User: What surface does this minibinder cover on its target, a bacterial arginine--tRNA ligase?

Target sequence: MPFGIGAVKYADLSKNRTTDYIFDWDNMLALEGNTAPYMQYAYTRVASIFKRAGIEENSLIGDLQLVDDREKALATRLLQFEETLYAVAREGTPHTMCSYLYDVAGLFSGFYENCPILNHDDQAIRNSRLQLAALTARTLKQGLDTLGIETVERM

Starting binder: MNYYEKRYEKIRRSMKPNYKEAIAIFKSFKKSGDPDADEVYKRLLRYMPSWNPEDVEELERVYYEN

Predicted structure:
């Protein structure tokens, strides 16, 4: 299935070519750490947010209001996607994309756990945080696409 | 062109306009007076010239405003 094949493919791509690689099925399938399931889990959390909200990602409008340092850290890292992709292309180093996606997933977790999205009283901040979550999902999907790994809507 | 350069061009051409979101993020940093706003601008400018000139003009307009 795409989930298992993607985990093995990601594990191989995430290793620096000069580092010993030991096949470890349990680590490659883990929902924590630098693994494809971890990135895909972050992606599905965003899909769940929009389902619970009853809105489409494309319906979001309005200015961003990044009021928390965790929002700013996530946003700043998201802006580095094309820079990362260019580095991968120039140097032939797919592990650089893997490290980027891992950073993004971790920053999203910090944002998700500490910055209420749907429960925030201010509608402008809710919309801003939903837009940030949507951008995160698109970035994770694009990054996994560069590695030839399909995203899934549910795990 | 090597394999990864070919994939970069293919993905870049198919990317949806992240420029709109990138400009929005920069506006938020600028409006709040965040000390990192200049670094955000510099990173965007480094990679935006391969995109839509209108978005580059908008980014510059926002940067030089105030």
């Amino acid at each position: 299935m795409p989930f298992g094949i993607g985990a093995v493919k990601y594990a191989d791509l995430s290793k620096n070519r000069t580092t010993d690689y030991i096949f470890d099925w349990d680590n490659m399938l883990a929902l924590e750490g630098n693994t494809a399931p971890y990135m895909q889990y972050a992606y599905t959390r965003v899909a769940s947010i929009f389902k619970r909200a009853g809105i489409e990602e494309n319906s979001l409008i309005g200015d961003l209001q990044l009021v928390d340092d965790r929002e700013k850290a996530l946003a700043t890292r998201l802006l580095q996607f094309e820079e990362t992709l260019y580095a991968v292309a120039r140097e032939g180093t797919p592990h650089t994309m893997c490290s980027y996606l891992y950073d993004v997933a971790g920053l999203f977790s910090g944002f998700y756990e500490n910055c209420p999205i749907l429960n925030h009283d201010d509608q402008a901040i809710r919309n801003s945080r939903l837009q940030l979550a949507a951008l995160t999902a698109r970035t994770l999907k694009q990054g996994l696409d560069t590695l030839g790994i399909e995203t899934v809507e549910r795990m | 062109m090597n394999y990864y350069e070919k994939r970069y061009e293919k993905i870049r051409r198919s990317m949806k306009p992240n420029y709109k979101e990138a400009i929005a993020i920069f506006k938020s940093f600028k409006k709040s007076g965040d000390p990192d706003a200049d670094e955000v601008y510099k990173r965007l400018l480094r990679y935006m010239p391969s995109w839509n000139p209108e978005d580059v003009e908008e980014l510059e307009r926002v940067y030089y405003e105030n």

Expert: It covers a mostly helical face, where the target's L64, L79, F81, L85 and L135 lie among charged residues such as K72, E82 and R138. The binder's first helix makes most of the contacts, while its second meets target L79, Q80 and E83. All structures and outcomes here are computed predictions, untested by experiment. Each variant is compared with its parent, the best design so far.

User: What does A to V at binder position 24 do?

Expert: A24, in the first helix, rests against target L64. The mutation is predicted to be harmful. No reliable pose emerges, perhaps because branched valine fits poorly there.

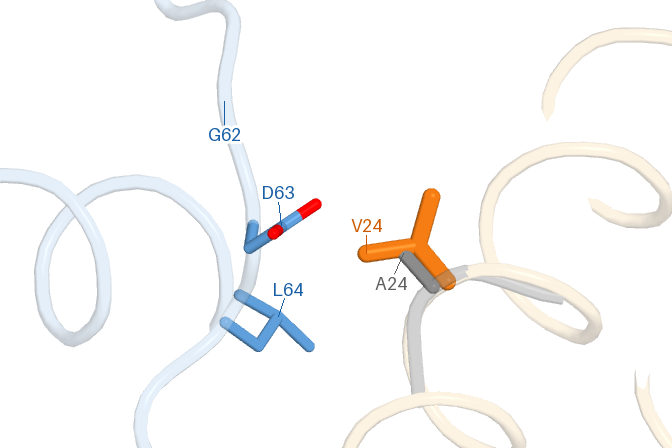
A to V at position 24, with the old side chain gray, the new one orange, and target G62, D63 and L64 blue. Throughout, dashed lines are the polar contacts of just the one model drawn; a bond that most other predictions lack is treated as absent in the text.

User: And E to H at position 5 with I to E at 25?

Expert: In the first helix, E5 touches target A89, and I25 nestles among target L64, A75 and L79. The variant is far inferior by the score and cannot be placed confidently. Burying a charge in that nonpolar patch is a likely cost.

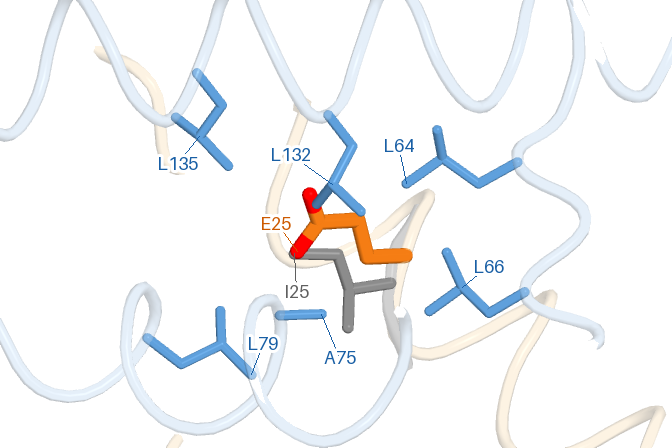
I to E at position 25, overlaid on the parent's pose, with target L64, A75 and L79.

User: What about N to F at position 18 with F to W at 29?

Expert: N18 grazes target L135 and Q142, while F29, later in the same helix, lies against target L66 and K72. The calculation disfavors the pair. The pose is uncertain, and either larger side chain might crowd the interface.

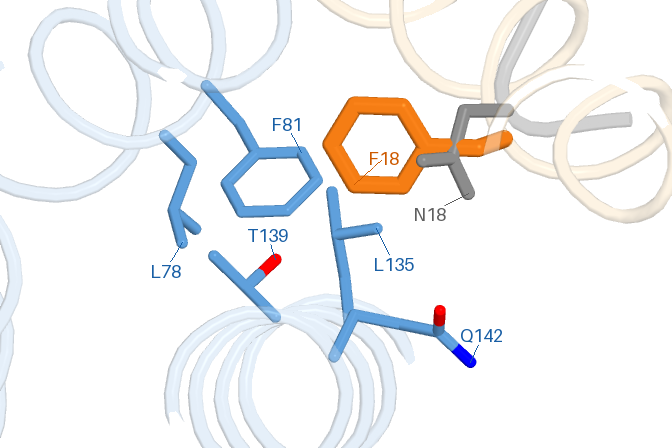
N to F at position 18, near target F81, L135 and Q142.

User: E to L at position 5 and R to L at 12?

Expert: E5 contacts target A89, and nearby R12 brushes target E82. This variant is inferior by the score. L5 keeps the A89 contact and L12 meets target L85 and Y86, but binder Y4, R7 and I11 lose some packing, which may outweigh the gain.

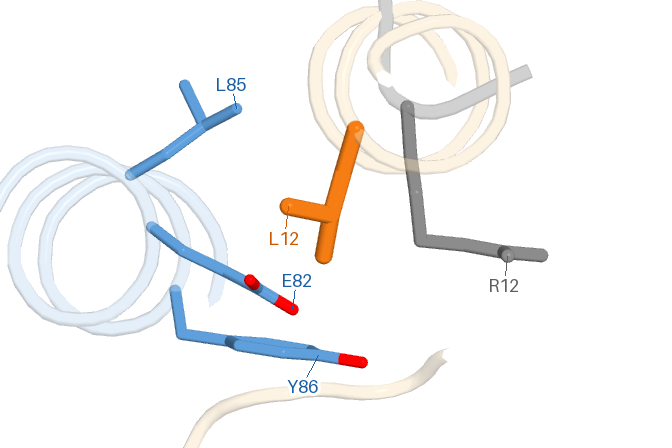
R to L at position 12, beside target E82, L85 and Y86.

User: How about F to A at position 29 with W to A at 51?

Expert: F29 covers target L66 and K72, whereas the loop residue W51 only skims target E82. The pair is predicted to be very harmful. No dependable pose results, plausibly because alanine cannot replace the ring's packing at 29, though neither mutation is isolated.

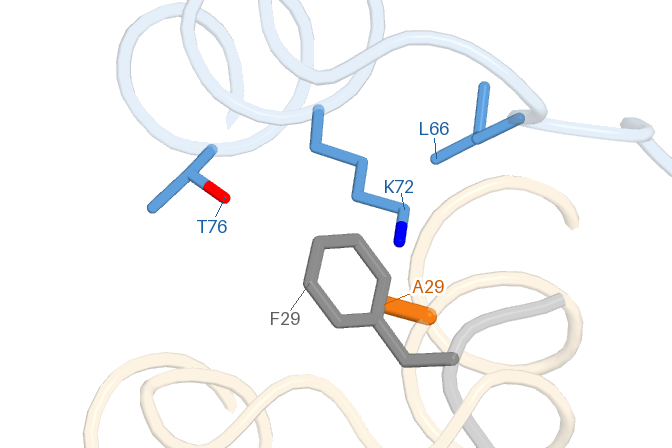
F to A at position 29, with target L66, K72 and T76.

User: R to A at position 7, together with F to W at 29?

Expert: R7, in the first helix, hydrogen-bonds to the backbone of target D145 and T146, and F29 meets target L66 and K72. The calculation strongly disfavors this variant, leaving its placement unclear. Alanine's side chain cannot make those bonds, and tryptophan may also fit poorly.

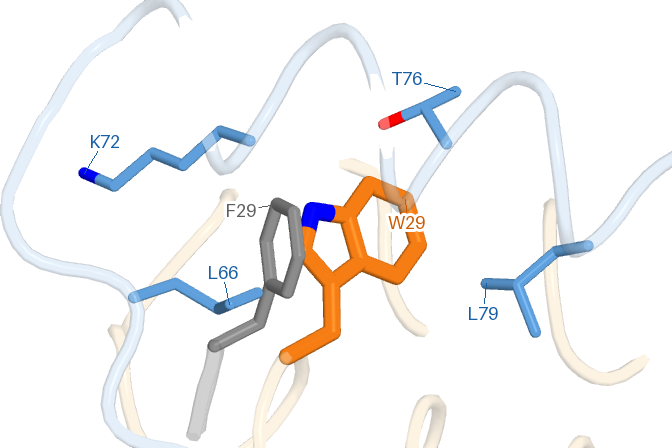
F to W at position 29, among target L66, K72, T76 and L79.

User: What of M to K at position 15, R to K at 43 and R to M at 46?

Expert: M15 leans on target F81. In the second helix, R43 touches target Q80 and pairs with E83, while R46 has no stable partner. The set is inferior by the score. K15 holds no lasting contact, K43 shifts to target T76, and M46 grazes target E83. Binder R7 and I25 also lose contacts, so the cost is probably shared.

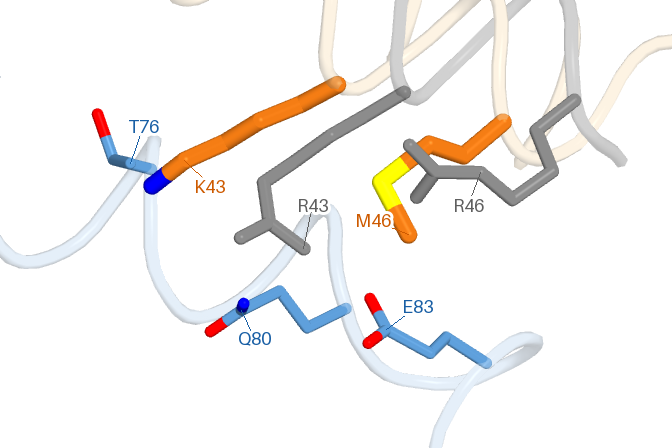
R to K at position 43 and R to M at 46, with target T76, Q80 and E83.

User: E to Y at position 5, I to Q at 11 and I to Y at 25?

Expert: E5 touches target A89, I11 target L85 and T146, and I25 the patch around target A75. These mutations are predicted to be very harmful. There is no trustworthy pose, but polarity at 11 and bulk at 25 could both disturb nonpolar packing.

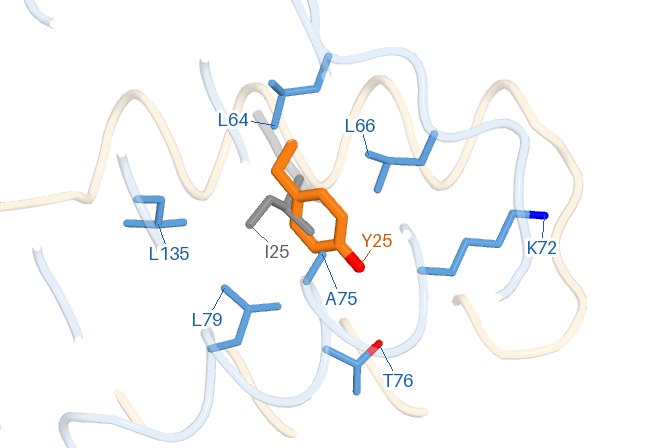
I to Y at position 25, with target L64, A75 and L79.

User: And Y to F at position 8 with A to P at 24?

Expert: Y8 hydrogen-bonds to target E82 and lies across L85, Y86 and A89, while A24 adjoins target L64. The variant is far inferior by the score, with no convincing pose. Phenylalanine lacks the bonding hydroxyl and proline tends to break helices, so either could be responsible.

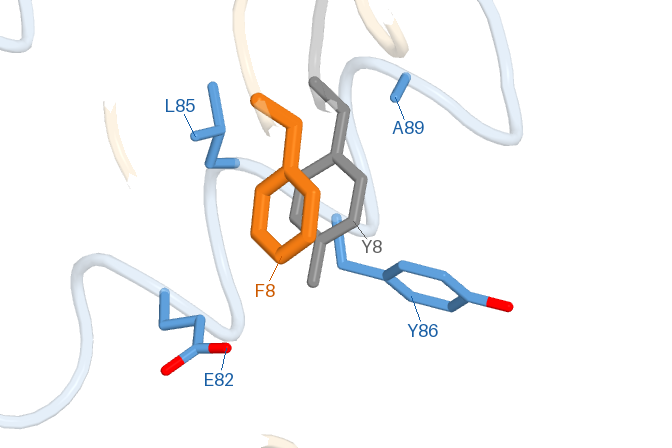
Y to F at position 8, with target E82, L85, Y86 and A89.

User: A to G at position 24 and F to Y at 29?

Expert: A24 sits on target L64, and F29 on target L66 and K72. The pair is disfavored by the calculation. Y29 keeps that packing and adds hydrogen bonds to target T76 and the K72 backbone, but G24 hardly reaches L64. Glycine's lost packing and greater flexibility may outweigh those bonds.

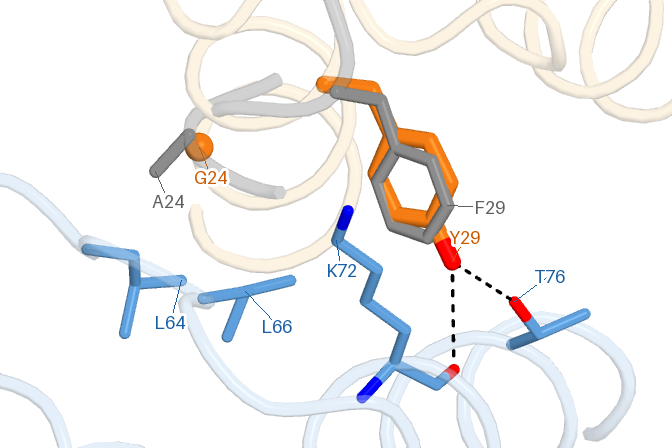
F to Y at position 29 and A to G at 24, with target L64, L66, K72 and T76.

User: What about L to V at position 44 with P to R at 49?

Expert: L44, in the second helix, touches target L79, and the loop residue P49 has no regular partner. The variant is far superior by the score and becomes the parent. V44 still meets L79, and R49 makes no persistent contact. Elsewhere, binder N18 gains contacts with target L135 and R138, and binder K27 pairs with target D63. The binder may settle differently, but the local contacts do not explain the gain.

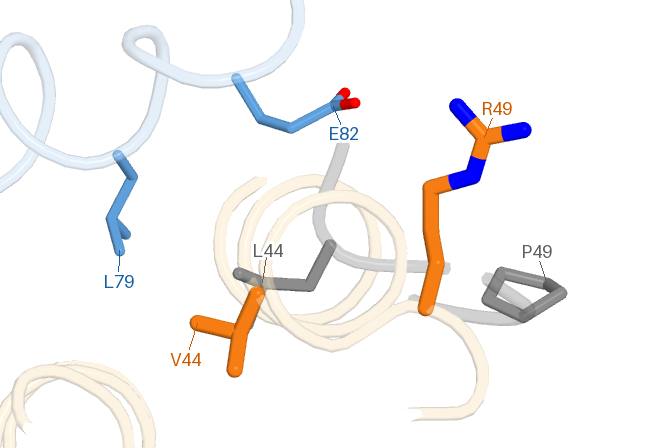
L to V at position 44 and P to R at 49, with target L79 and E82.

User: And E to V at position 21?

Expert: E21, in the first helix, rests on target L135 and forms a salt bridge with R138. The mutation is predicted to be helpful and is carried forward. V21 keeps L135 without the bridge, binder F29 gains target T76, and binder R46 switches from target E83 to E82. A nonpolar side chain probably suits the neighboring leucine better.

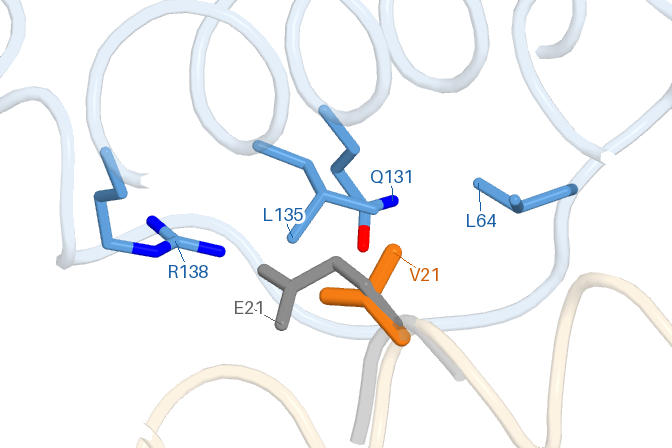
E to V at position 21, near target L64, L135 and R138.

User: N to M at position 18 with D to Y at 34?

Expert: N18 now touches target L135 and hydrogen-bonds to R138 and Q142, while the loop residue D34 pairs with target K72. The calculation strongly disfavors the variant. Its pose is unresolved, possibly because neither replacement reproduces those polar interactions.

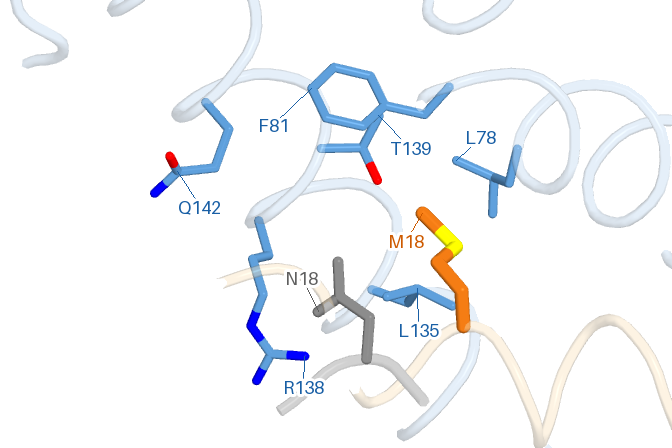
N to M at position 18, with target L135, R138 and Q142.

User: How about E to D at position 5 and M to F at 15?

Expert: E5 meets target A89, and M15 target F81 and E82. The pair is predicted to be very harmful. D5 forms a salt bridge with target R90 and F15 contacts target F81 and Q142, yet binder Y4 leaves target V88 and P94. The new contacts may displace the start of the helix.

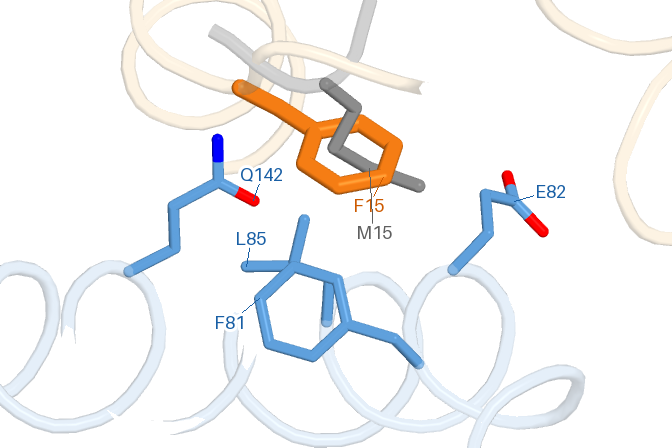
M to F at position 15, beside target F81, E82 and Q142.

User: I to L at position 25 and S to M at 28?

Expert: I25 contacts target L64, A75 and L79. S28 tucks against target L64 and L66, hydrogen-bonding to the latter's backbone. This variant is far inferior by the score and has no reliable placement. Methionine is larger and lacks serine's hydroxyl, and leucine's different shape may add to the cost.

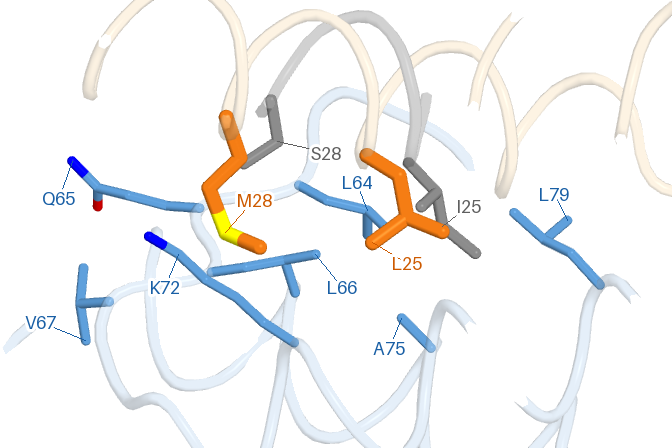
I to L at position 25 and S to M at 28, overlaid on the parent's pose, with target L64, L66, A75 and L79.

User: What of R to K at position 7, L to K at 45 and W to D at 51?

Expert: R7 engages target D145 through a backbone hydrogen bond and a salt bridge. L45, in the second helix, and W51 lack consistent contacts. The calculation favors this variant, making it the parent. K7 keeps both interactions and touches target T146, while K45 and D51 stay off the interface. Replacing possibly exposed nonpolar groups may help, but the credit cannot be assigned.

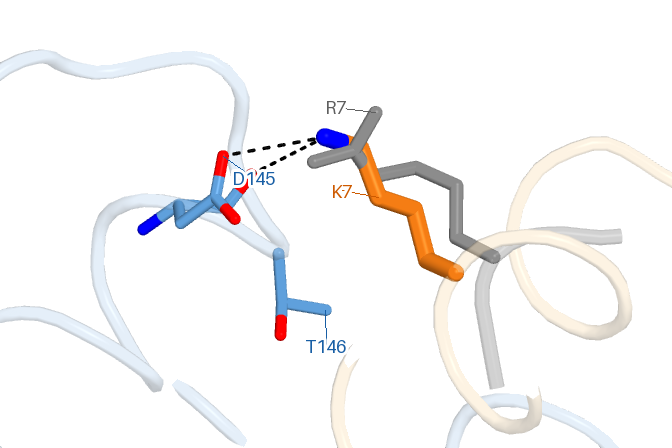
R to K at position 7, with target D145 and T146.

User: And M to V at position 15?

Expert: M15 lies against target F81. The mutation is predicted to be very harmful. V15 touches target F81 and Q142, but binder K7 loses its salt bridge, and binder E5 and I11 lose packing. Methionine's long, flexible chain may seat the helix better.

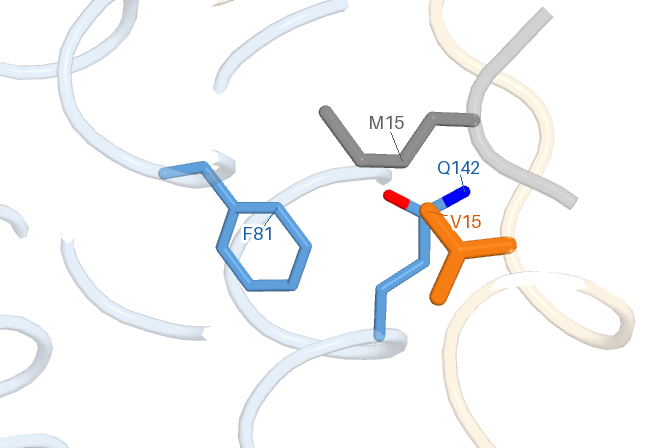
M to V at position 15, with the parent overlaid on the new pose, near target F81 and Q142.

User: Which design comes out best overall?

Expert: It carries R to K at position 7, E to V at 21, L to V at 44, L to K at 45, P to R at 49 and W to D at 51. It is far superior to the start by the score. Its interface is confidently predicted, and binder R49 now forms a salt bridge with target E82.

Final binder: MNYYEKKYEKIRRSMKPNYKVAIAIFKSFKKSGDPDADEVYKRVKRYMRSDNPEDVEELERVYYEN

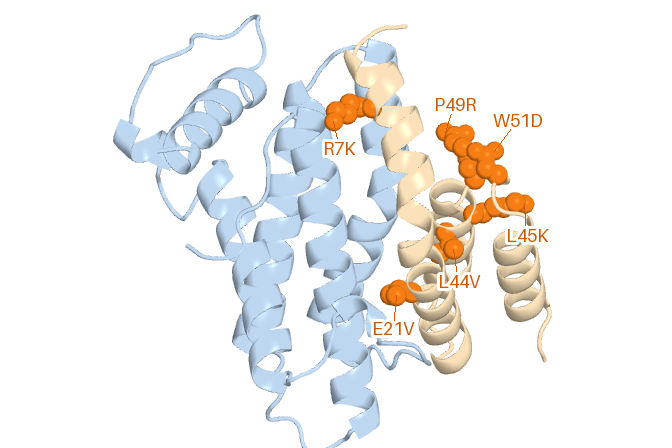
The final complex, with the target pale blue, the binder pale orange and side chains changed from the start as orange spheres.

User: What does this target want from a binder?

Expert: The predictions favor a long helix with closely fitted nonpolar side chains. Binder Y4, Y8 and I11 cover the region around target L85 and V88, and flexible M15 meets target F81. Binder V21 suits target L135, while small A24, branched I25 and aromatic F29 cover target L64, L66 and L79.

Around that core, they favor polar partners: binder K7 for target D145, N18 for target R138 and Q142, S28 for the target L66 backbone, K27 for target D63, D34 for target K72, and R46 and R49 for target E82.

The clearest things to avoid are valine at binder position 15 and, less severely, at 24. Combined mutations also caution against charge or bulk at 25, replacing F29, proline or glycine within the helix, and removing the polar partners. Extra contacts at one position are often disfavored when packing elsewhere along the helix is lost.